# Fitting a nanobody to the loops of TraK

How can a binder grip a surface that offers only a few greasy side chains among polar groups and exposed backbone? It has to cover the hydrocarbon while replacing the hydrogen bonds that water supplies to everything else. That is the problem at this site on the TraK protein of Candidatus Regiella insecticola. The structures and binding changes below all come from a computer model, with no laboratory measurement.

Target sequence: MPESYAQADLTQSHASAPTGLTMTAEQAWVGDALRVIRYQVRNPNAYSVRVTEPDFWQPGIRAVMFTQPVKHLLPGATLSLYITTGRE

Starting nanobody: QVQLQESGGGLVQAGGSLRLSCAASGNIFSIDDMGWYRQAPGKEREFVAGIVDDDTEYADSVKGRFTISRDNAKNTVYLQMNSLKPEDTAVYYCAAIRRSRRKSYWGQGTQVTVSS

Modelled complex:
Amino acid sequence: MPESYAQADLTQSHASAPTGLTMTAEQAWVGDALRVIRYQVRNPNAYSVRVTEPDFWQPGIRAVMFTQPVKHLLPGATLSLYITTGRE
Amino acid sequence: QVQLQESGGGLVQAGGSLRLSCAASGNIFSIDDMGWYRQAPGKEREFVAGIVDDDTEYADSVKGRFTISRDNAKNTVYLQMNSLKPEDTAVYYCAAIRRSRRKSYWGQGTQVTVSS
């Protein structure tokens, strides 16, 4: 994580998962210009779901970064990702 | 159409290692992904590890301790389990997944018991 960022309250998280996946905010950090939130995404379906970083884009998001290269989530599998937004 | 056979389970002391194997047979050319799941008594089946294309996926609880690998020549997937904990005690199931039909195939399971 960016070590110059202070930890922040999760009540400001606005990201949502693509349909069919669940997404949980785990930790947030706030710097001078940016907010970074780590999410865990889980596939609750009985089938594999294709995932790419663009699937998580919404207006106001500046970056989406998977913690590892993942193209499909197997049933029950999870993925951690970071979403960067502006401070506001 | 797809048969999966797990092996390699057993009783092991905490801190020990086991290697599970899953041999696939039948109409296997249409299988996209393979993985390992486990179910402890009274709990829901949970994802452990998987191979998706050339990438691997792991549950957080096993990262750094378990390694999944594949031998394509033998149509076999392995789960190397190191630094085992009593919490790893479960029946381990192999699964094979055909994405295009949202179809999955499951083995019979192999018991892993980790004593403290």
């Amino acid at each position: 994580m960016p070590e110059s960022y202070a930890q922040a309250d999760l009540t400001q998280s606005h990201a949502s998962a693509p349909t069919g996946l669940t997404m949980t905010a785990e930790q947030a950090w706030v710097g001078d210009a940016l907010r970074v939130i780590r999410y865990q995404v889980r596939n609750p379906n009985a089938y594999s779901v294709r995932v790419t970083e663009p699937d998580f884009w919404q207006p106001g998001i500046r970056a989406v970064m998977f913690t590892q290269p993942v193209k499909h989530l197997l049933p029950g599998a999870t993925l951690s990702l970071y979403i960067t937004t502006g401070r506001e | 159409q797809v048969q999966l056979q797990e092996s390699g389970g057993g009783l092991v002391q905490a801190g020990g290692s086991l290697r599970l194997s899953c041999a696939a047979s039948g109409n296997i050319f249409s299988i996209d992904d393979m993985g390992w799941y486990r179910q402890a008594p009274g709990k829901e089946r949970e994802f452990v590890a998987g191979i998706v294309d050339d990438d691997t996926e792991y549950a957080d609880s096993v990262k750094g301790r378990f390694t999944i690998s594949r031998d394509n020549a033998k149509n076999t997937v392995y789960l190397q389990m190191n630094s085992l904990k009593p919490e790893d005690t479960a029946v381990y199931y192999c699964a094979a997944i055909r994405r295009s039909r949202r179809k999955s195939y499951w083995g019979q399971g192999t018991q892993v018991t980790v004593s403290s």

Numbering runs sequentially along each chain and follows no antibody scheme. Every change is to the binder, and each variant is compared with the reference, the best design up to that point.

At the start, the binder's framework residues Tyr37 and Phe47 meet the target's Leu74–Ala77 stretch. Its three variable loops, CDR1 to CDR3, reach target Tyr47, Ser48 and the His72–Pro75 segment.

## The variable loops around target His72 and Leu74

The first variant combines T56K and R99Y. Thr56 in CDR2 grazes target Gln68, and Arg99 in CDR3 rests on target His72. The prediction is a worse binder. Tyr99 spreads across target Ser48, Val49, Arg50 and His72, while Lys56 finds no steady partner. The wider coverage brings no net gain, and the contacts do not reveal why.

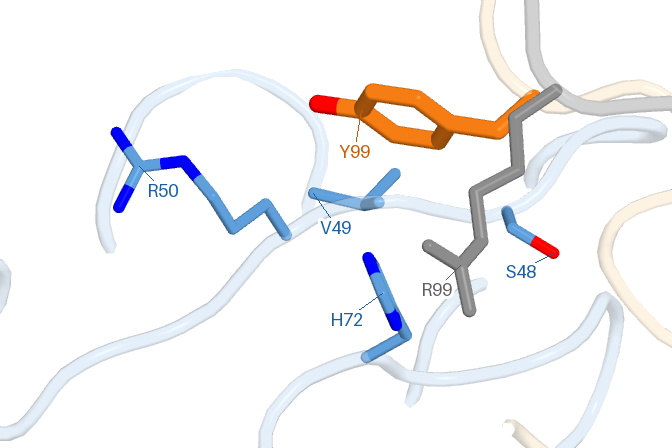
R99Y with target Ser48, Val49, Arg50 and His72, showing the old side chain in gray, the new one in orange and target residues in blue. Dashes in these pictures mark polar contacts in a single prediction; some don't hold up in repeat predictions, and the text doesn't count them.

Next come G50A and R102Y. Gly50 in CDR2 just brushes target Leu74, and Arg102 in CDR3 lies against target Tyr47. Under these changes the modelled interface weakens, and the binder can no longer be placed reliably. Even a methyl group may crowd position 50, but the loss of the arginine could equally be responsible.

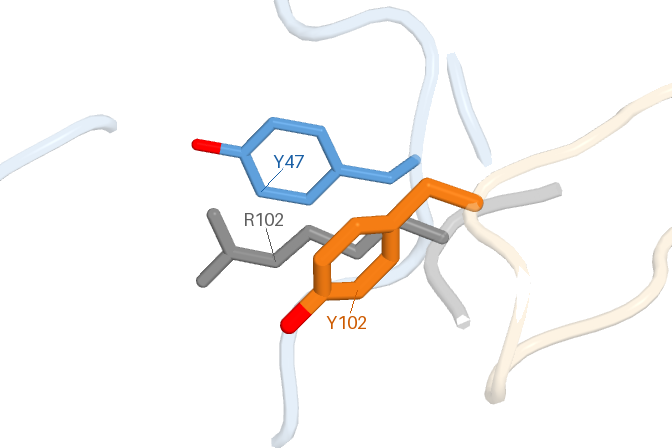
R102Y with target Tyr47.

D33E and R99M alter CDR1 and CDR3. Asp33 hydrogen-bonds to target Ser48 and touches target Leu74, while Arg99 contacts target His72. Per the model, binding moves downward. Glu33 keeps only the hydrogen bond, and Met99 has no lasting contact. The lost packing may outweigh a new salt bridge between binder Asp55 and target Lys71.

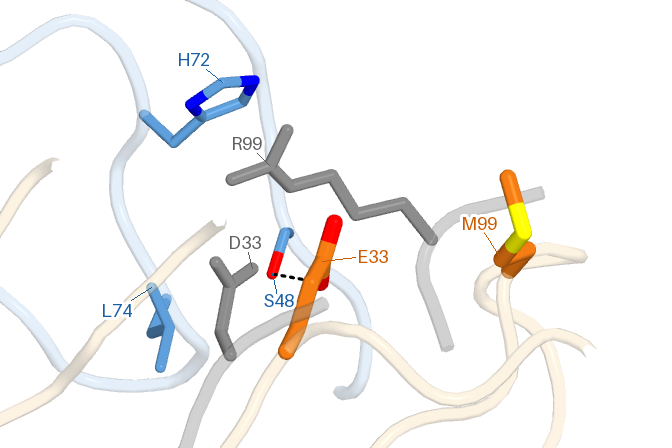
D33E and R99M with target Ser48, His72 and Leu74.

G50R and D55N replace two CDR2 residues that only skim the target, Gly50 at Leu74 and Asp55 at Pro69. It would seem that the pair leaves predicted affinity far lower. No dependable binding geometry emerges. Arginine adds bulk and charge beside a hydrophobic residue, a plausible cause, although the loss of the aspartate's charge may also count.

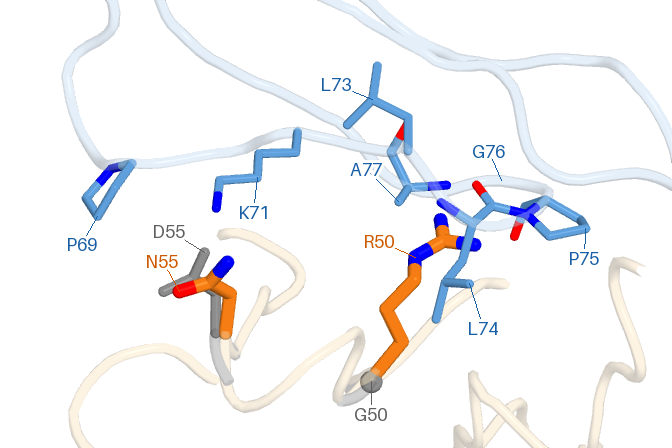
G50R and D55N laid onto the reference pose, with target Pro69, Lys71 and Leu73 through Ala77.

R99L and S104L put two leucines in CDR3, where Arg99 meets target His72 and Ser104 grazes target Ala46. If both are applied, binding is expected to go down. Leu99 contacts target Ser48 instead of His72, and Leu104 reaches target Pro75. A leucine beside a serine hydroxyl offers it no hydrogen bond, which may be part of the cost.

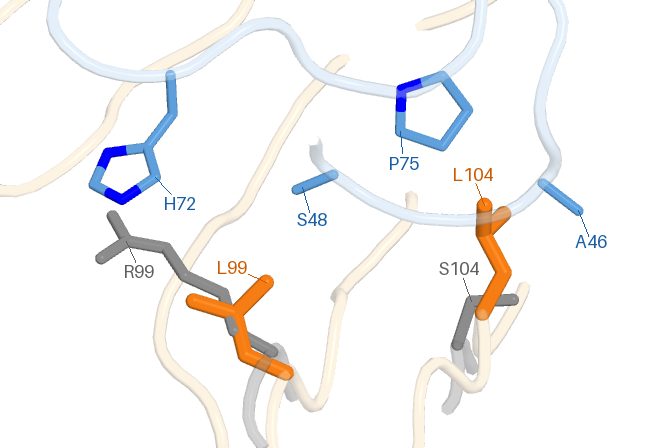
R99L and S104L with target Ala46, Ser48, His72 and Pro75.

D33I and R99F replace Asp33, the partner of target Ser48 and Leu74, and Arg99, the partner of target His72. My read of the prediction is a large loss in affinity. The model finds no convincing complex. Neither new side chain can hydrogen-bond, so target Ser48 probably loses its polar partner.

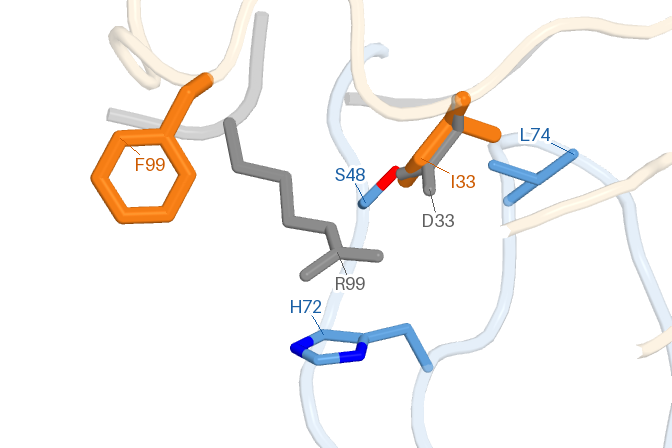
D33I and R99F laid onto the reference pose, with target Ser48, His72 and Leu74.

In I97L with S104F, the outgoing CDR3 residues are Ile97, which sits on target Pro75, and Ser104, at the edge of target Ala46. This is predicted to be a worse binder, and its placement is uncertain. Leucine branches differently from isoleucine and might fit the proline less well, or the phenyl ring might be too large.

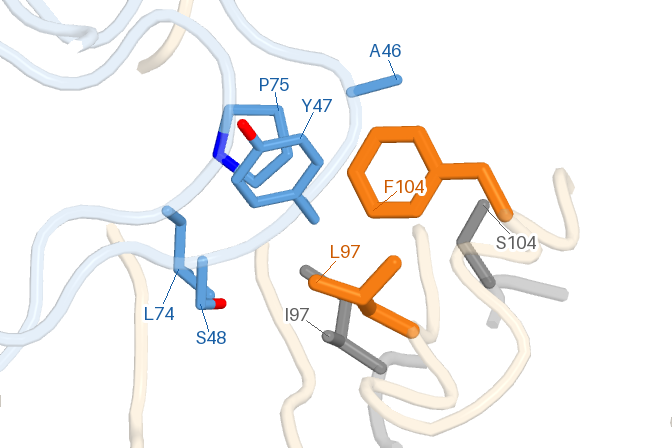
I97L and S104F with target Ala46, Tyr47, Ser48, Leu74 and Pro75.

## CDR2 and the target's Gln68–Leu74 stretch

D53E and E57L both fall in CDR2. Asp53 lightly touches target Lys71 and His72, while Glu57 lies on target Leu73 and hydrogen-bonds to the backbone of target Leu74. Under this pair the computed interface becomes stronger, and the variant becomes the reference. Leu57 settles against target Gln68 and Val70, and binder Tyr58 gains a backbone hydrogen bond to that glutamine. Glu53 holds no steady contact. The likelier source of the gain is position 57, where leucine covers a valine and spares the cost of stripping water from a carboxylate.

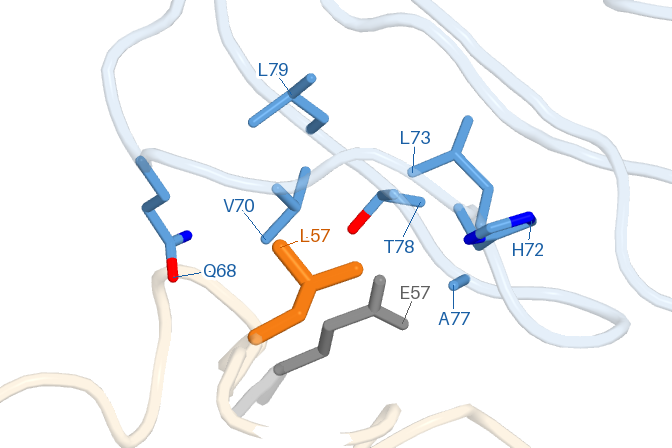
E57L with target Gln68, Val70, His72, Leu73 and Ala77 through Leu79.

L57E restores the glutamate, and Y58K replaces its neighbour. Leu57 covers target Gln68 and Val70, and Tyr58 makes the backbone bond to Gln68. Per the model, binding falls. Glu57 returns to target Leu73, Lys58 has no stable partner, and binder Arg99 loses a contact with target Ser48. A new salt bridge from binder Glu53 to target Lys71 does not compensate, suggesting that the hold around target Gln68 matters more.

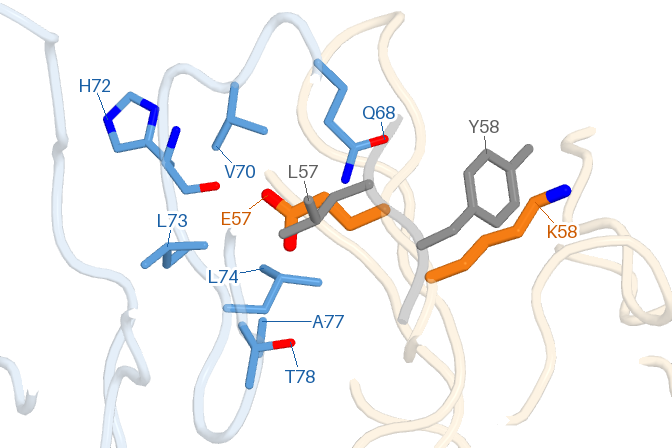
L57E and Y58K with target Gln68, Val70, His72, Leu73, Leu74, Ala77 and Thr78.

F29R and T56I act at the margins. Phe29 in CDR1 has no regular target contact, and Thr56 only brushes target Gln68 and Val70. Predicted affinity comes out higher, so both changes are kept. Arg29 and Ile56 engage the target no more than their predecessors, but binder Asp55 now presses on target Lys71 and hydrogen-bonds to its backbone, while binder Arg99 slips off target His72. The benefit may be indirect, through the positioning of CDR2.

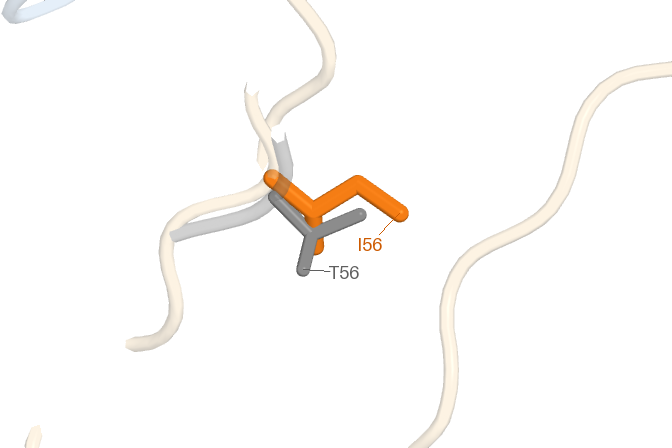
T56I, with no target residue close enough to be drawn.

G50R now appears with R102G. Gly50 is still at the edge of target Leu74, and Arg102 on target Tyr47. If both are applied, binding is predicted to drop steeply. The model cannot settle on a complex. Crowding at position 50 is again a suspect, but Gly102 also gives up the side chain that covered the tyrosine.

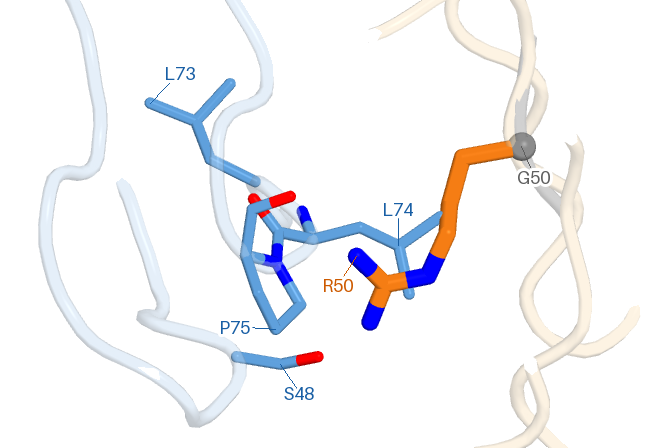
G50R laid onto the reference pose, with target Ser48, Leu73, Leu74 and Pro75.

D55Q and L57I are chemically modest changes. Asp55 lies against target Val70 and Lys71, hydrogen-bonding to the Lys71 backbone and to His72. Leu57 covers target Gln68 and Val70. I read the prediction as a large loss in affinity. Ile57 keeps the same partners, whereas Gln55 keeps all but the bond to target His72. This points toward the short, charged aspartate being important, though isoleucine's different shape could contribute.

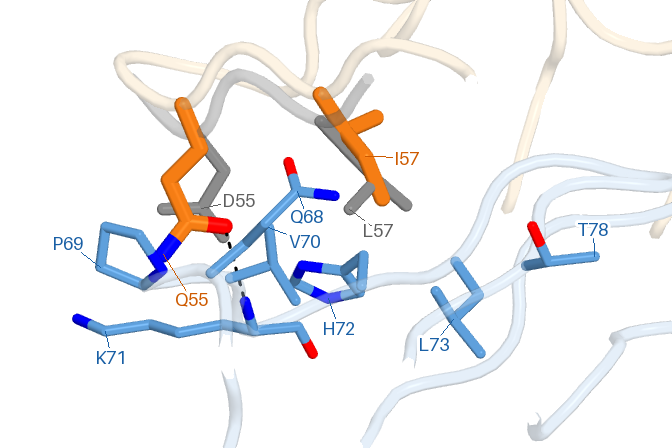
L57I and D55Q with target Gln68 through Leu73 and Thr78.

G35L and D55V replace Gly35 in CDR1, which skims target Leu74, and Asp55, with its bonds to target Lys71 and His72. The model indicates a far worse binder, with no trustworthy placement. Valine cannot make the aspartate's side-chain hydrogen bonds, and leucine may not fit in the glycine's space. Either could account for the result.

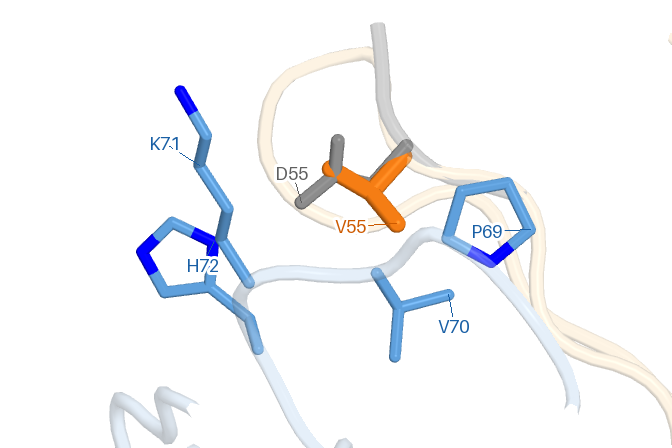
D55V laid onto the reference pose, with target Pro69, Val70, Lys71 and His72.

## Target Ser48 and the neighbourhood of Leu74

D33E returns, this time with R99S. Asp33 bonds to target Ser48 and touches target Leu74, while Arg99 now only grazes target His72. Under these changes the predicted interface strengthens, making this the reference. Glu33 keeps the Ser48 bond without the Leu74 contact. Ser99 tucks against target Tyr47 and hydrogen-bonds to the backbone of target Ser48. Since D33E accompanied a loss when paired with methionine, the small polar serine is the likelier contributor, although the reference has also changed since then.

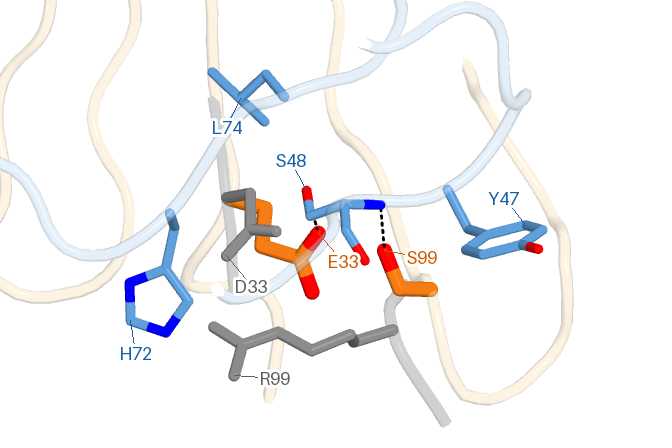
D33E and R99S with target Tyr47, Ser48, His72 and Leu74.

I28T and I51Y replace Ile28 in CDR1, which has no steady target contact, and Ile51 in CDR2, which brushes target Leu74. Per the model, binding moves neither up nor down, and the reference stays. Both new residues remain peripheral, which probably explains the tolerance. Binder Leu57 picks up target Leu73, while binder Phe47 loses target Gly76.

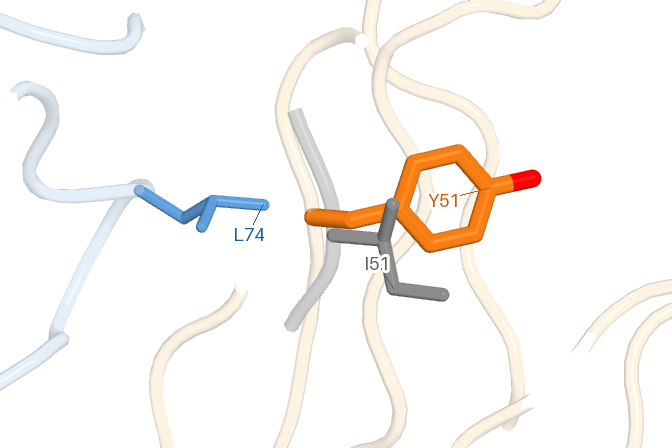
I51Y with target Leu74.

I51Y is then paired with V52I. Ile51 is marginal to target Leu74, whereas Val52 rests on both target His72 and Leu74. It would seem that predicted affinity stays where it was, so neither change is kept. Ile52 retains only His72, and binder Leu57 again reaches target Leu73, perhaps an even trade.

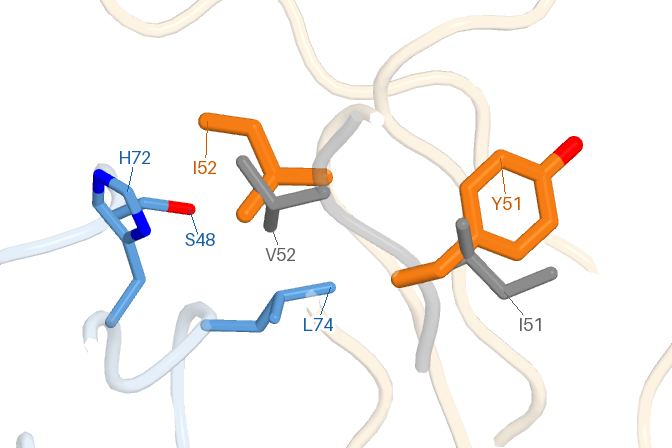
V52I and I51Y with target Ser48, His72 and Leu74.

V52I also appears with S104L. Val52 contacts target His72 and Leu74, and Ser104 now has no steady partner. If both are applied, binding is expected to stay flat, leaving the reference in place. Ile52 keeps both partners, Leu104 reaches target Ala46 and Pro75, and binder Leu57 adds target Leu73. The contacts do not explain why this extra packing earns nothing.

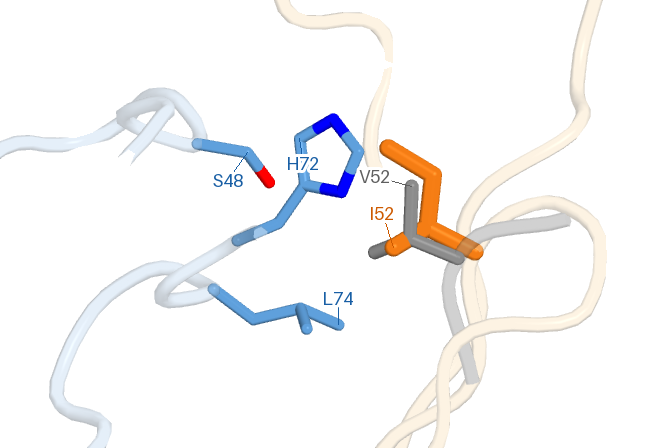
V52I with target Ser48, His72 and Leu74.

G50Y and D55N replace Gly50, beside target Leu74, and Asp55, which lies on target Val70 and Lys71 and bonds to the Lys71 backbone and to both backbone and side chain of His72. My read of the computed result is a large loss in affinity. Tyr50 contacts target Leu73, Leu74 and Ala77 and bonds to the backbone of His72 and Leu73, and binder Glu33 reaches Leu74. However, Asn55 holds only target Lys71, binder Ser99 loses target Tyr47 and Ser48, and binder Phe47 loses target Gly76. The tyrosine may gain its contacts by displacing others, though the asparagine could cause much of the loss.

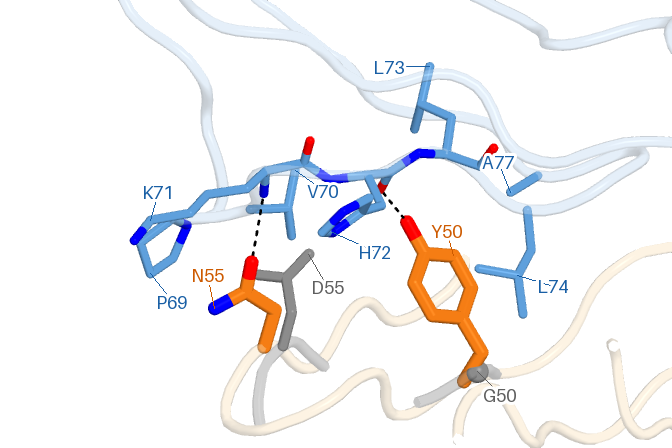
D55N and G50Y with target Pro69 through Leu74 and Ala77.

## The whole interface

The best design carries F29R, D33E, D53E, T56I, E57L and R99S. It is predicted to bind far better than the starting nanobody, and the model is confident in its interface.

Its sequence: QVQLQESGGGLVQAGGSLRLSCAASGNIRSIDEMGWYRQAPGKEREFVAGIVEDDILYADSVKGRFTISRDNAKNTVYLQMNSLKPEDTAVYYCAAIRSSRRKSYWGQGTQVTVSS

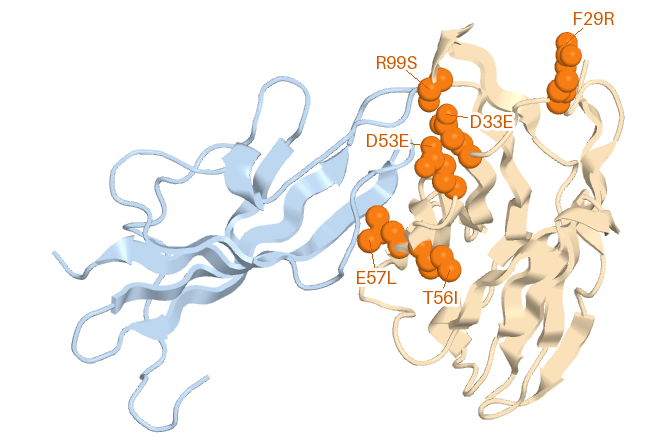
The final complex, with the target in pale blue, the binder in pale orange and side chains that differ from the start as orange spheres.

The predictions favor aromatic and aliphatic cover for the target's Leu74–Ala77 stretch, supplied by binder Phe47, Val52 and Ile97, with Tyr37 bonding to the backbone of target Pro75. Along the target's Gln68–His72 loop, they favor a hydrophobic leucine at binder position 57, the backbone bond from Tyr58, and an aspartate at 55 for target Lys71 and His72. Framework residues Asp60 and Lys63 add hydrogen bonds to target Ser80 and the Thr67 backbone.

At target Tyr47 and Ser48, the preference is for polar partners: an acid at binder position 33, a small hydrogen-bonding residue at 99, and Arg102 lying on the tyrosine. Binder positions 28, 51 and 52 appear to tolerate the changes tried, without benefit.

Because changes always come in pairs, the cautions are inferences. The predictions argue against enlarging binder Gly50, and possibly Gly35, against replacing Asp55, and against large hydrophobic residues at 99. They also give no reason to pursue extra contacts at the expense of the hydrogen bonds to target Ser48 and His72.